Q: The target is a HIT domain-containing protein from the Microgenomates group: MNDTSTGSVQDCVFCKIVAGEIPAKKEYEDNDILVFRDIHPKATIHLLIVPKKHIEQFADLVDDTWEIWLKMNKMAQELIASFELRKVGYRLVVNGAGAALIQHLHLHLLGEIEHTMDI

The starting binder is this nanobody: QWQLVESGGGLVQAGGSLRLSCTASGFINSTDLYGWYRQTAGNEREWVALIFGEGFIYYADSVKGRFTISRDNAKNTVYLQMNSLKPEDTAVYYCTALVFDEKWRRFYWYWGQGTPVTVSS

Predicted complex (target, then binder):
């Protein structure tokens, strides 16, 4: 199972978080999605909205998983409201392929952005 | 070759204390997870105390207030101070690091060999 001298490739860090094998500061959870805080926040509010199903990136969305994507975006809207981010500014970001650190679809919600940020 | 070496386990009476240490052979970055899991016979390993990068720390509910994780960057070492030990803390404690390899843009999960801790009542 474990190798004391050689690292093993992890299946997916976010799947481990969903399973409770790696802890996270969770903000919301249901049967389909998990919302938790990014450990290296790029803004005062930095949340990751992730599907519990392992979907590698936005480009892999198909009929069945498009409903999950819609739910993730509706959750982002609810979080914008609950954190009152309309007052201070927000950004939604999805990275894919080489732009993403973790190959598990995740929607970044960045909040308290009072100035235009470079893209 | 990347390695983790644990020490500090042993036999202790309930209410006592132990300090585990774990030294990494490689550099630990701010994107990495470092810390401790434990395993009892017949069960899956469970996380105990973890530190991410420079200070994002998690404790399992069963150890909060009793265990303290810390790190010494100069020695590339993480410590677990275990106070007020209970018989249910008896387990093999594993040091672990989840390390991002920028060349392959992947996380690699490294484990120590484990150090037994027995807490007698």
């Amino acid at each position: 199972m474990n190798d004391t001298s050689t690292g093993s490739v992890q299946d997916c860090v976010f799947c481990k978080i969903v399973a409770g094998e790696i802890p996270a500061k969770k903000e919301y959870e249901d049967n389909d999605i998990l919302v938790f805080r990014d450990i290296h926040p790029k803004a005062t509010i930095h949340l990751l909205i992730v599907p519990k199903k392992h979907i590698e990136q936005f480009a892999d969305l198909v009929d069945d998983t498009w409903e999950i994507w819609l739910k993730m975006n509706k959750m982002a809207q609810e979080l914008i409201a609950s954190f009152e981010l309309r007052k201070v500014g927000y950004r939604l970001v999805v990275n894919g392929a080489g732009a993403a650190l973790i190959q598990h679809l995740h929607l970044h919600l960045l909040g308290e952005i009072e100035h235009t940020m470079d893209i | 070759q990347w390695q983790l070496v644990e020490s500090g386990g042993g036999l202790v009476q309930a209410g006592g204390s132990l300090r585990l240490s774990c030294t990494a052979s490689g550099f630990i970055n701010s994107t990495d997870l470092y810390g401790w899991y434990r395993q009892t016979a017949g069960n899956e390993r469970e996380w105990v105390a973890l530190i991410f990068g420079e200070g994002f720390i998690y404790y399992a509910d069963s150890v909060k207030g009793r265990f303290t994780i810390s790190r010494d960057n100069a020695k590339n070492t993480v410590y677990l101070q275990m106070n007020s030990l209970k018989p249910e803390d008896t387990a093999v404690y594993y040091c672990t690091a989840l390390v991002f390899d920028e060349k392959w843009r992947r996380f690699y999960w490294y484990w120590g060999q484990g150090t037994p801790v027995t807490v007698s009542s």

A: All structures and effects discussed here are model predictions, untested by experiment.

Q: Numbering each chain sequentially, the binder's Tyr58 rests on target Pro23 and Ala24, Arg105 hydrogen-bonds to the target backbone at Gly98 and Ala100, and Tyr108 meets target Val9, which Arg106 grazes. Does Tyr58Val+Arg105Tyr+Arg106Lys+Tyr108Phe strengthen binding?

A: No, predicted binding gets much weaker, and the mutant has no reliable placement. Losing the ring at 58 or arginine's hydrogen bonds could be responsible, but the replacements can't be separated.

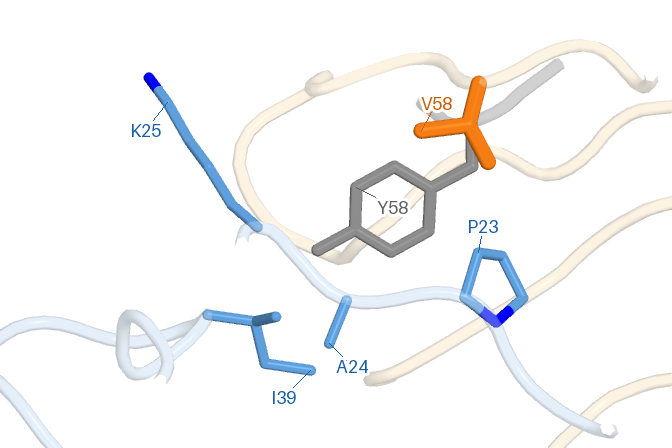
Tyr58Val beside target Pro23, Ala24, Lys25 and Ile39, with the old side chain gray, the new one orange and target residues blue. In every panel, a dashed line is a polar contact in that particular model; the description keeps to bonds found in a majority of the models.

Q: The binder's Leu50, like Tyr58 in CDR2, lies against target Pro23. Should Leu50Thr+Tyr58Phe be avoided?

A: Yes, modelled binding drops sharply, leaving no dependable complex. Small, polar threonine may cover the proline poorly, though its effect isn't isolated.

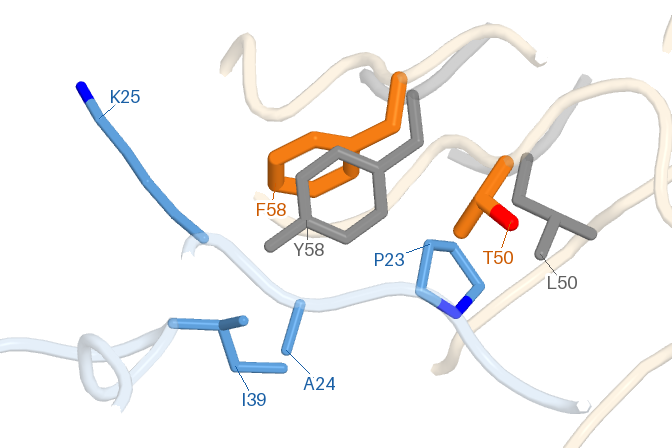
Leu50Thr+Tyr58Phe overlaid on the earlier pose, near target Pro23, Ala24, Lys25 and Ile39.

Q: The binder's Asp32, in CDR1, has no stable contact. Is the effect of Asp32Leu+Tyr58Phe on affinity positive, negative or null?

A: Strongly positive in the prediction, making this the running best. Leu32 reaches target Val13 and Ile39, and Phe58 adds target Lys25. Binder Leu33 now meets target Ile22, Trp109 trades target Lys16 for a hydrogen bond to Gln10, and Ser30 loses its bond to target His40. Leucine plausibly suits this hydrophobic patch better than a carboxylate. With Phe58 accommodated here, Thr50 looks the likelier cause of the previous drop.

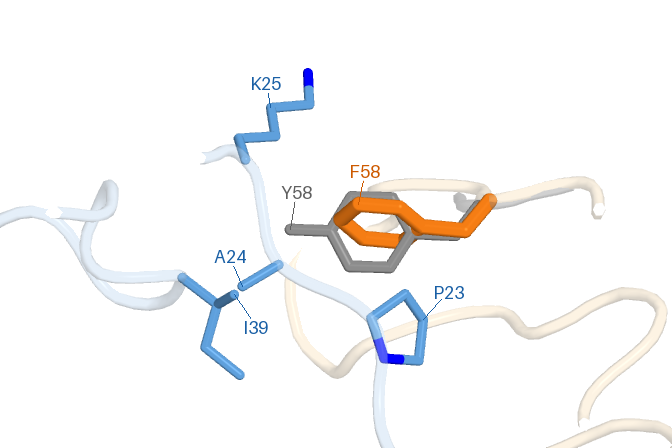
Tyr58Phe with target Pro23, Ala24, Lys25 and Ile39.

Q: In CDR3, Trp109 hydrogen-bonds with target Ser8 and Gln10 and touches Ile22, while binder Tyr110 lies along target Thr6 and Gly7. Does Trp109Leu+Tyr110Thr tighten binding?

A: No, binding is predicted to weaken greatly, with no trustworthy arrangement of the pair. Removing both rings may sacrifice too much contact surface.

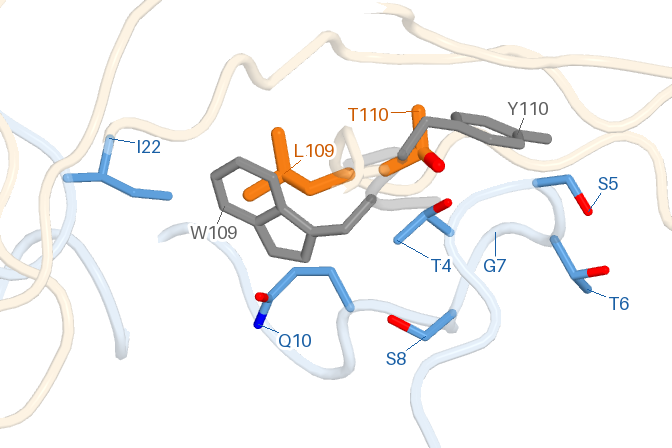
Trp109Leu+Tyr110Thr overlaid on the earlier pose, near target Thr6, Gly7, Ser8, Gln10 and Ile22.

Q: Leu33Asp+Phe58Leu+Tyr108Phe+Tyr110Gly changes residues touching, respectively, target Ile22, Pro23 through Lys25, Val9, and Thr6 and Gly7. Should it be avoided?

A: Yes, expected binding falls steeply, and the binder's placement becomes uncertain. A charge beside the target's nonpolar Ile22 is one plausible cost, and the missing rings at 58 and 110 are another.

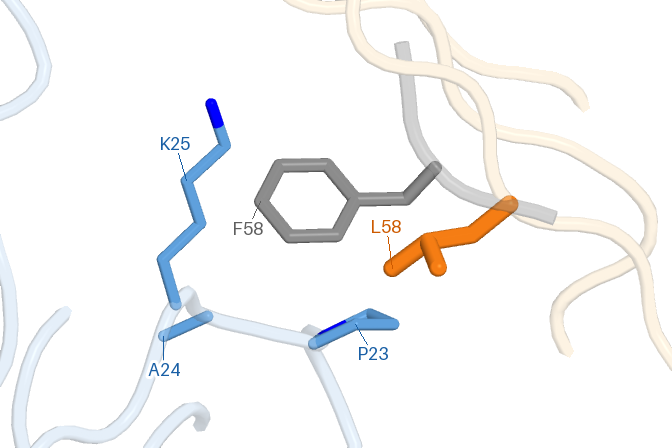
Phe58Leu with target Pro23, Ala24 and Lys25.

Q: The binder's Phe56, in CDR2, leans on target Ile39. Is Phe56Val positive, negative or null for affinity?

A: Positive, as computed, and it joins the running best. Valine still touches target Ile39, so a compact hydrophobic group seems sufficient. The contacts don't explain why it does better.

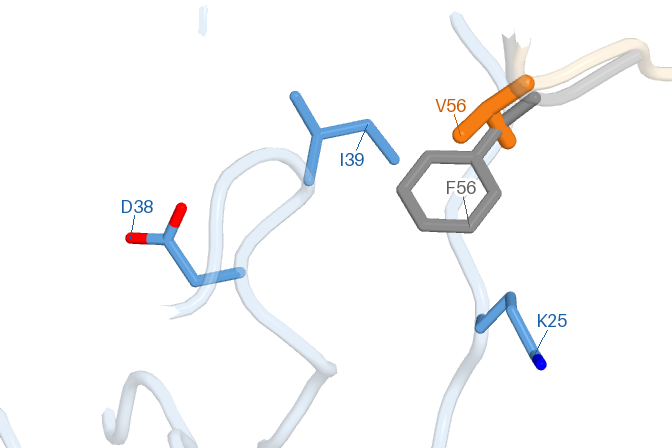
Phe56Val with target Lys25, Asp38 and Ile39.

Q: Binder Gly53 grazes target His40, and Phe107 contacts target Gln10, Val13, Leu101 and Ile102. Trp109 holds target Ser8, Gln10 and Ile22, and Tyr110 target Thr6 and Gly7. Does Gly53Tyr+Phe107Ile+Trp109Tyr+Tyr110Leu strengthen binding?

A: No, predicted binding is far weaker, and the binder shifts. Tyr53 meets target His40, but Ile107 keeps only target Leu101, Tyr109 moves to target Lys16, and Leu110 just brushes target Asn2. CDR3 probably loses its hold as packing and backbone hydrogen bonds disappear together.

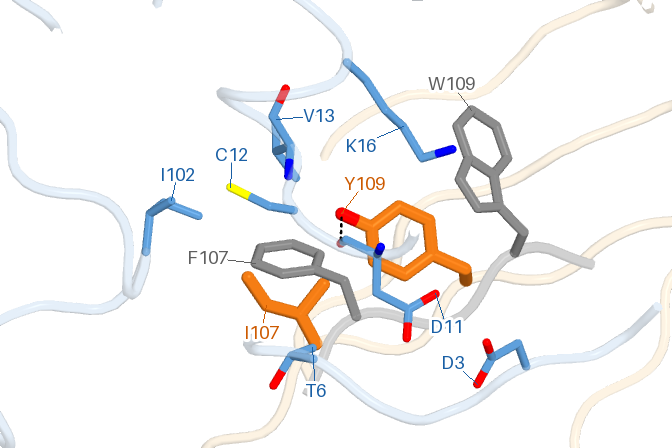
Phe107Ile+Trp109Tyr with target residues including Val13, Lys16 and Ile102.

Q: Binder Leu98 touches target Gln10, and Tyr108 target Ser8 and Val9, with Phe107 and Tyr110 placed as before. Should Leu98Met+Phe107Asn+Tyr108Thr+Tyr110Leu be avoided?

A: Yes, computed binding drops heavily, and no convincing complex forms. Three CDR3 rings go at once, and polar asparagine seems a poor partner for target Val13, Leu101 and Ile102.

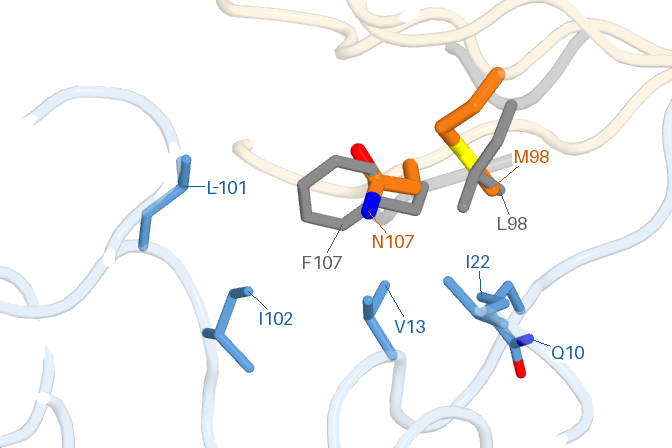
Leu98Met+Phe107Asn overlaid on the earlier pose, near target Gln10, Val13, Ile22, Leu101 and Ile102.

Q: Binder Ser30 and Glu54 lack stable contacts, Leu33 touches target Ile22, and Gly53 skims target His40. Is the effect of Ser30Pro+Leu33Phe+Gly53Asp+Glu54Asn positive, negative or null?

A: Positive for predicted affinity, so all four enter the running best. Asp53 hydrogen-bonds to target His40, while Asn54 rests on that histidine and bonds to the backbone of target Ile39. Phe33 keeps target Ile22, and Pro30 has no steady partner. Binder Leu32 lets go of target Val13, and Phe52 of target Ile22 and Pro23. The new hydrogen bonds may outweigh those losses, though no single replacement can take the credit.

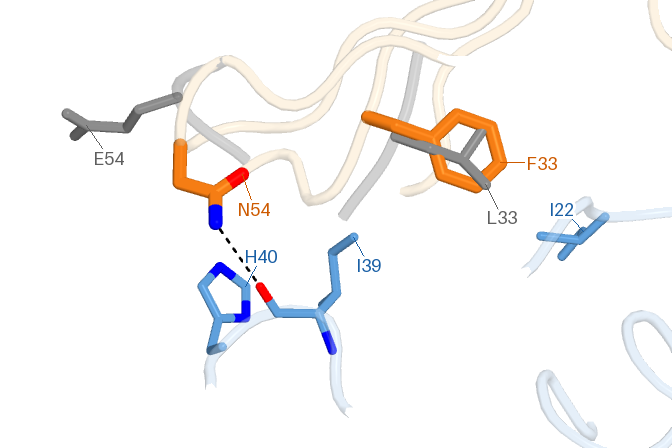
Leu33Phe+Glu54Asn near target Ile22, Ile39 and His40, with the old binder overlaid on the new pose.

Q: The binder's Tyr108 now has no lasting contact. Does Tyr108Val strengthen binding?

A: No, modelled binding stays about the same, and the running best keeps tyrosine. Valine only brushes target Thr4, Ser8 and Val9, suggesting this position contributes little here.

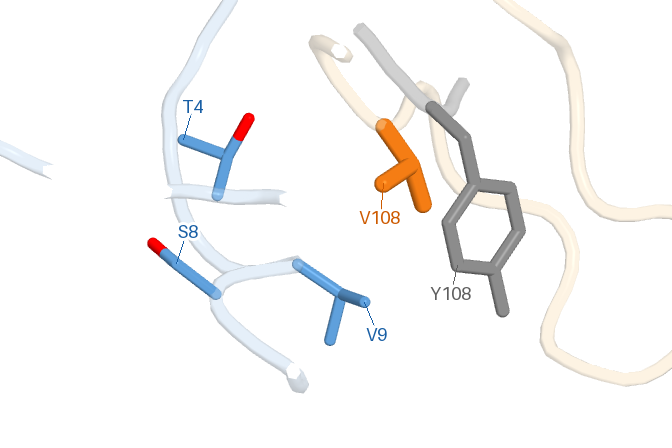
Tyr108Val with target Thr4, Ser8 and Val9.

Q: Binder Phe33 covers target Ile22, and Phe52 covers target Ile39. Should Phe33Asp+Phe52Met be avoided?

A: Yes, predicted binding plunges, with no reliable pose. Both mutants carrying Asp33 fare badly, which fits a penalty for burying charge against isoleucine, but neither changes that position alone.

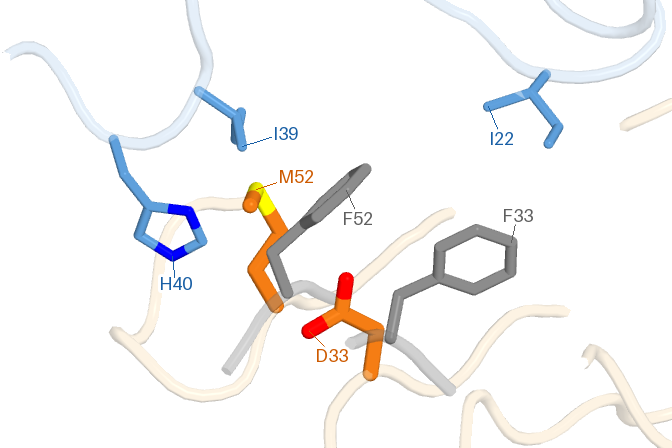
Phe33Asp+Phe52Met overlaid on the earlier pose, near target Ile22, Ile39 and His40.

Q: Taking that contact with target Ile39 by itself, is Phe52Pro positive, negative or null?

A: Strongly negative for computed affinity. Proline hardly reaches target Ile39, and binder Val56 and Phe58 lose it too. The phenyl ring may organize this cluster, or proline may distort the CDR2 backbone.

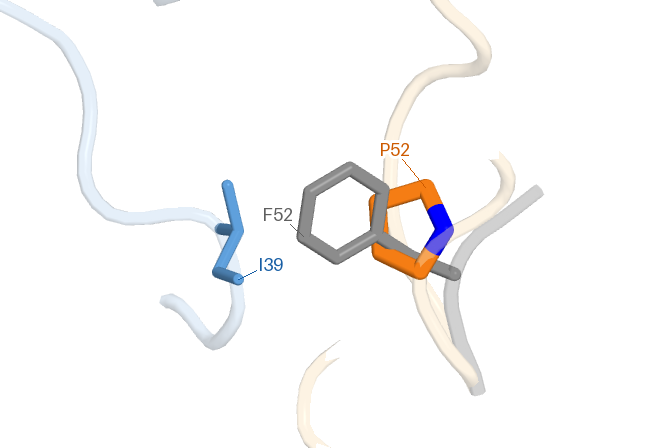
Phe52Pro with target Ile39.

Q: The binder's Trp109 now sits against target Lys16 and Ile22. Does Trp109Phe improve binding?

A: No, expected binding is about unchanged, so tryptophan stays. Phenylalanine touches the same residues, suggesting that a smaller aromatic ring supplies enough surface.

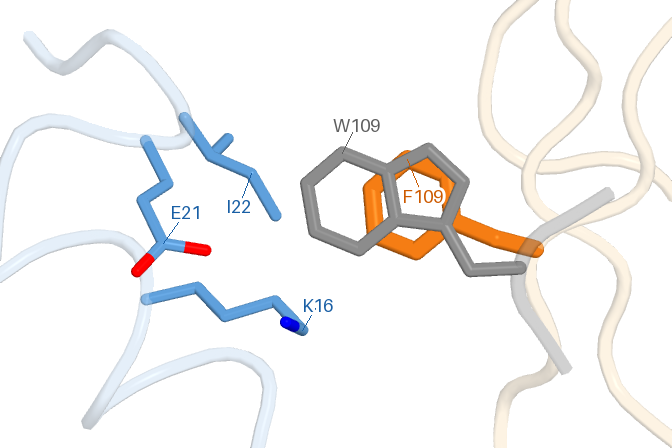
Trp109Phe with target Lys16, Glu21 and Ile22.

Q: Binder Phe58 spans target Pro23, Ala24, Lys25 and Ile39, while Leu98 grazes target Val13 and Ile22. Is Phe58Ile+Leu98Tyr one to avoid?

A: Yes, predicted binding drops greatly. Tyr98 presses on target Val13 and Ile22, but the pose shifts, Ile58 retains only target Pro23, and binder Phe107 loses target Leu101. Isoleucine probably can't match the flat ring's reach, and the bulkier tyrosine may displace the binder.

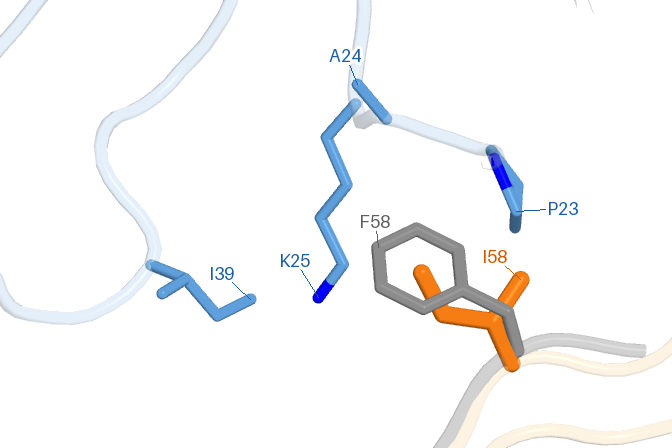
Phe58Ile with target Pro23, Ala24, Lys25 and Ile39.

Q: Binder Phe52 and Val56 share target Ile39. Is the effect of Phe52Leu+Val56Leu positive, negative or null?

A: Negative, in the model. Both leucines touch target Ile39 and Leu56 adds target Lys25, but binder Phe58 loses its contact with that isoleucine. Shape seems to matter here as well as hydrophobicity.

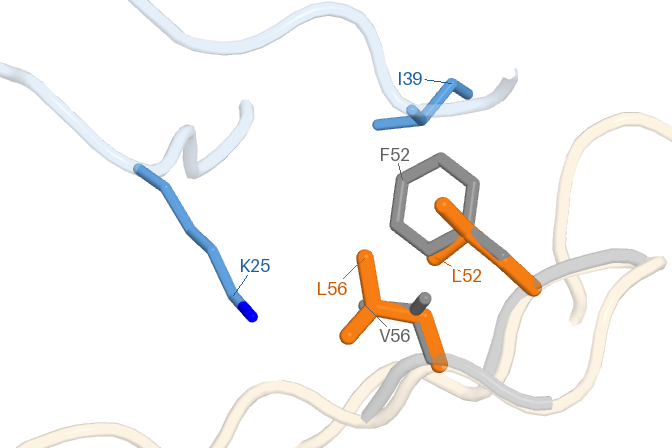
Phe52Leu+Val56Leu near target Lys25 and Ile39, with the old binder overlaid on the new pose.

Q: Binder Leu50 and Phe58 share target Pro23, Leu98 lightly touches target Val13 and Ile22, and Arg106 has no steady partner. Does Leu50Asp+Phe58Ile+Leu98Arg+Arg106Gly strengthen binding?

A: No, computed binding is much weaker, without a credible placement. Charges at 50 and 98 would face nonpolar side chains, where shedding water is costly, and losing the ring at 58 may add to that.

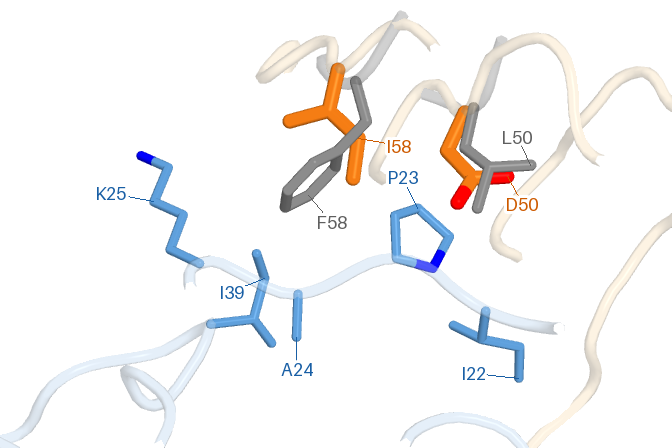
Leu50Asp+Phe58Ile overlaid on the earlier pose, near target Ile22 through Lys25 and Ile39.

Q: Binder Phe52 touches target Ile39, Asp53 bonds to target His40, Phe100 meets target Leu101, and Phe107 covers target Val13, Leu101 and Ile102. Should Phe52Tyr+Asp53Glu+Phe100Trp+Phe107Ser be avoided?

A: Yes, modelled binding falls sharply. The first three replacements preserve their contacts, and Trp100 adds target Ile102. Ser107 hydrogen-bonds to the backbone of target Asp11 but leaves the hydrophobic patch, making it the likeliest cause, though unproven.

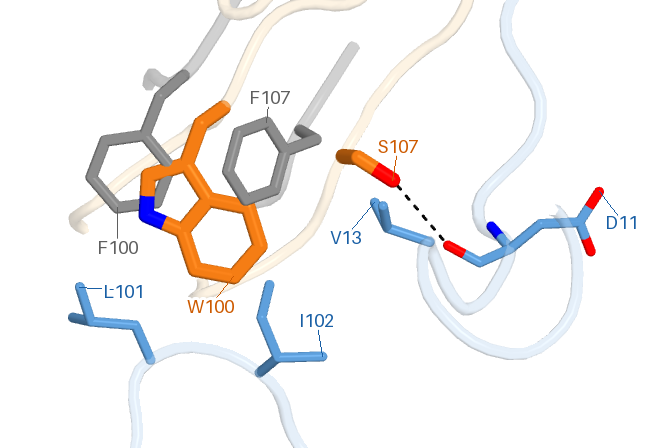
Phe100Trp+Phe107Ser with target Asp11, Val13, Leu101 and Ile102.

Q: On that same patch, is Phe107Trp positive, negative or null?

A: Essentially null for predicted affinity, so phenylalanine stays. Tryptophan covers target Val13 and Ile102, hydrogen-bonds to the backbone of target Leu101, and pairs its own backbone with that of target Gln10. Either ring seems to fit, and the added bonds bring no clear gain.

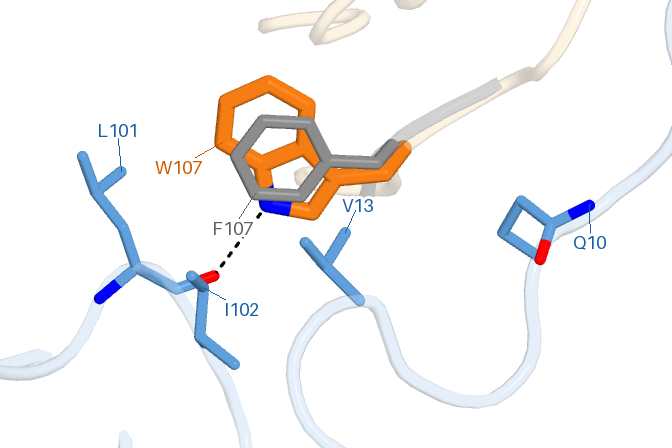
Phe107Trp near target Gln10, Val13, Leu101 and Ile102, with the old binder overlaid on the new pose.

Q: Binder Phe33 and Trp109 share target Ile22, the latter also reaching Lys16, while binder Asp53 and Asn54 hold the target's Ile39–His40 loop. Does Phe33Trp+Asp53Gln+Asn54Phe+Trp109Ile strengthen binding?

A: No, predicted binding gets far weaker, and the binder docks differently. Trp33 meets target Ser82, Gln53 and Phe54 lie along target Lys26 through Glu29, and Ile109 has no stable contact. The move probably reflects the loss of the original anchors more than a useful new site.

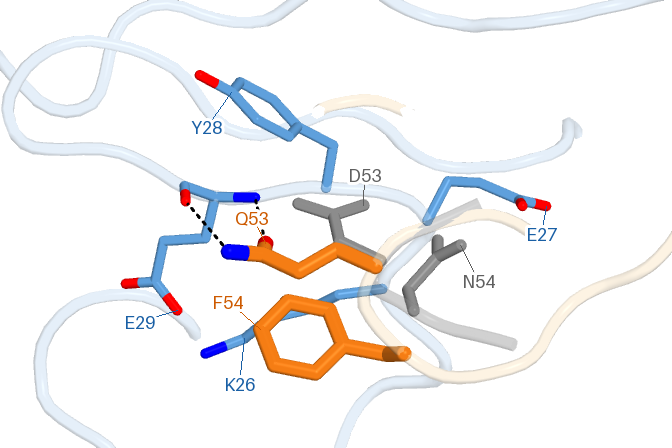
Asp53Gln+Asn54Phe near target Lys26, Glu27, Tyr28 and Glu29, with the old binder overlaid on the new pose.

Q: Which design is best overall?

A: The one carrying Ser30Pro+Asp32Leu+Leu33Phe+Gly53Asp+Glu54Asn+Phe56Val+Tyr58Phe, predicted to bind far better than the start: QWQLVESGGGLVQAGGSLRLSCTASGFINPTLFYGWYRQTAGNEREWVALIFDNGVIFYADSVKGRFTISRDNAKNTVYLQMNSLKPEDTAVYYCTALVFDEKWRRFYWYWGQGTPVTVSS

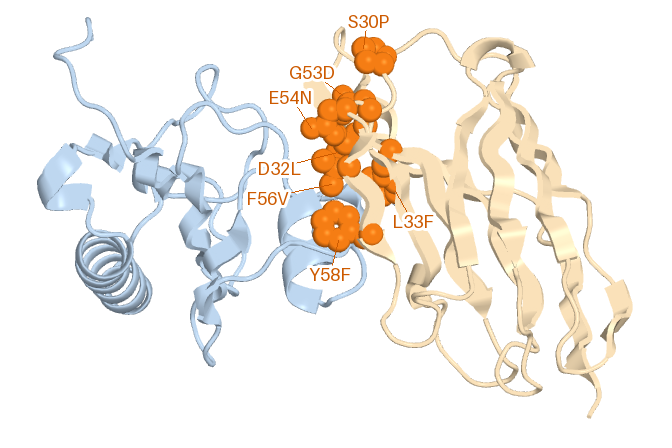
The whole final complex, with the target pale blue, the binder pale orange and side chains that differ from the start as orange spheres.

Q: What does this target want from a binder?

A: The predictions favor hydrophobic coverage of three patches. Target Ile22 and Pro23 take binder Phe33, Leu50, framework Trp47 and an aromatic at 109, either tryptophan or phenylalanine. Target Ile39 takes binder Phe52, a compact Val56 and Phe58, whose ring also spans target Pro23 through Lys25. Target Val13, Leu101 and Ile102 take phenylalanine or tryptophan at binder 107, supported by Phe100.

Hydrogen bonds complete the modelled interface: binder Asp53 to target His40, and binder Asn54, Tyr37 and Arg105 to the target backbone at Ile39, Glu21 and Ala100, respectively. Binder position 108 accepts valine as readily as tyrosine.

The predictions argue against proline at binder 52. They also disfavor charges at 33, 50 and 98 and the removal of rings at 52, 58, 107 and 109, although those warnings rest on mutants with several replacements at once.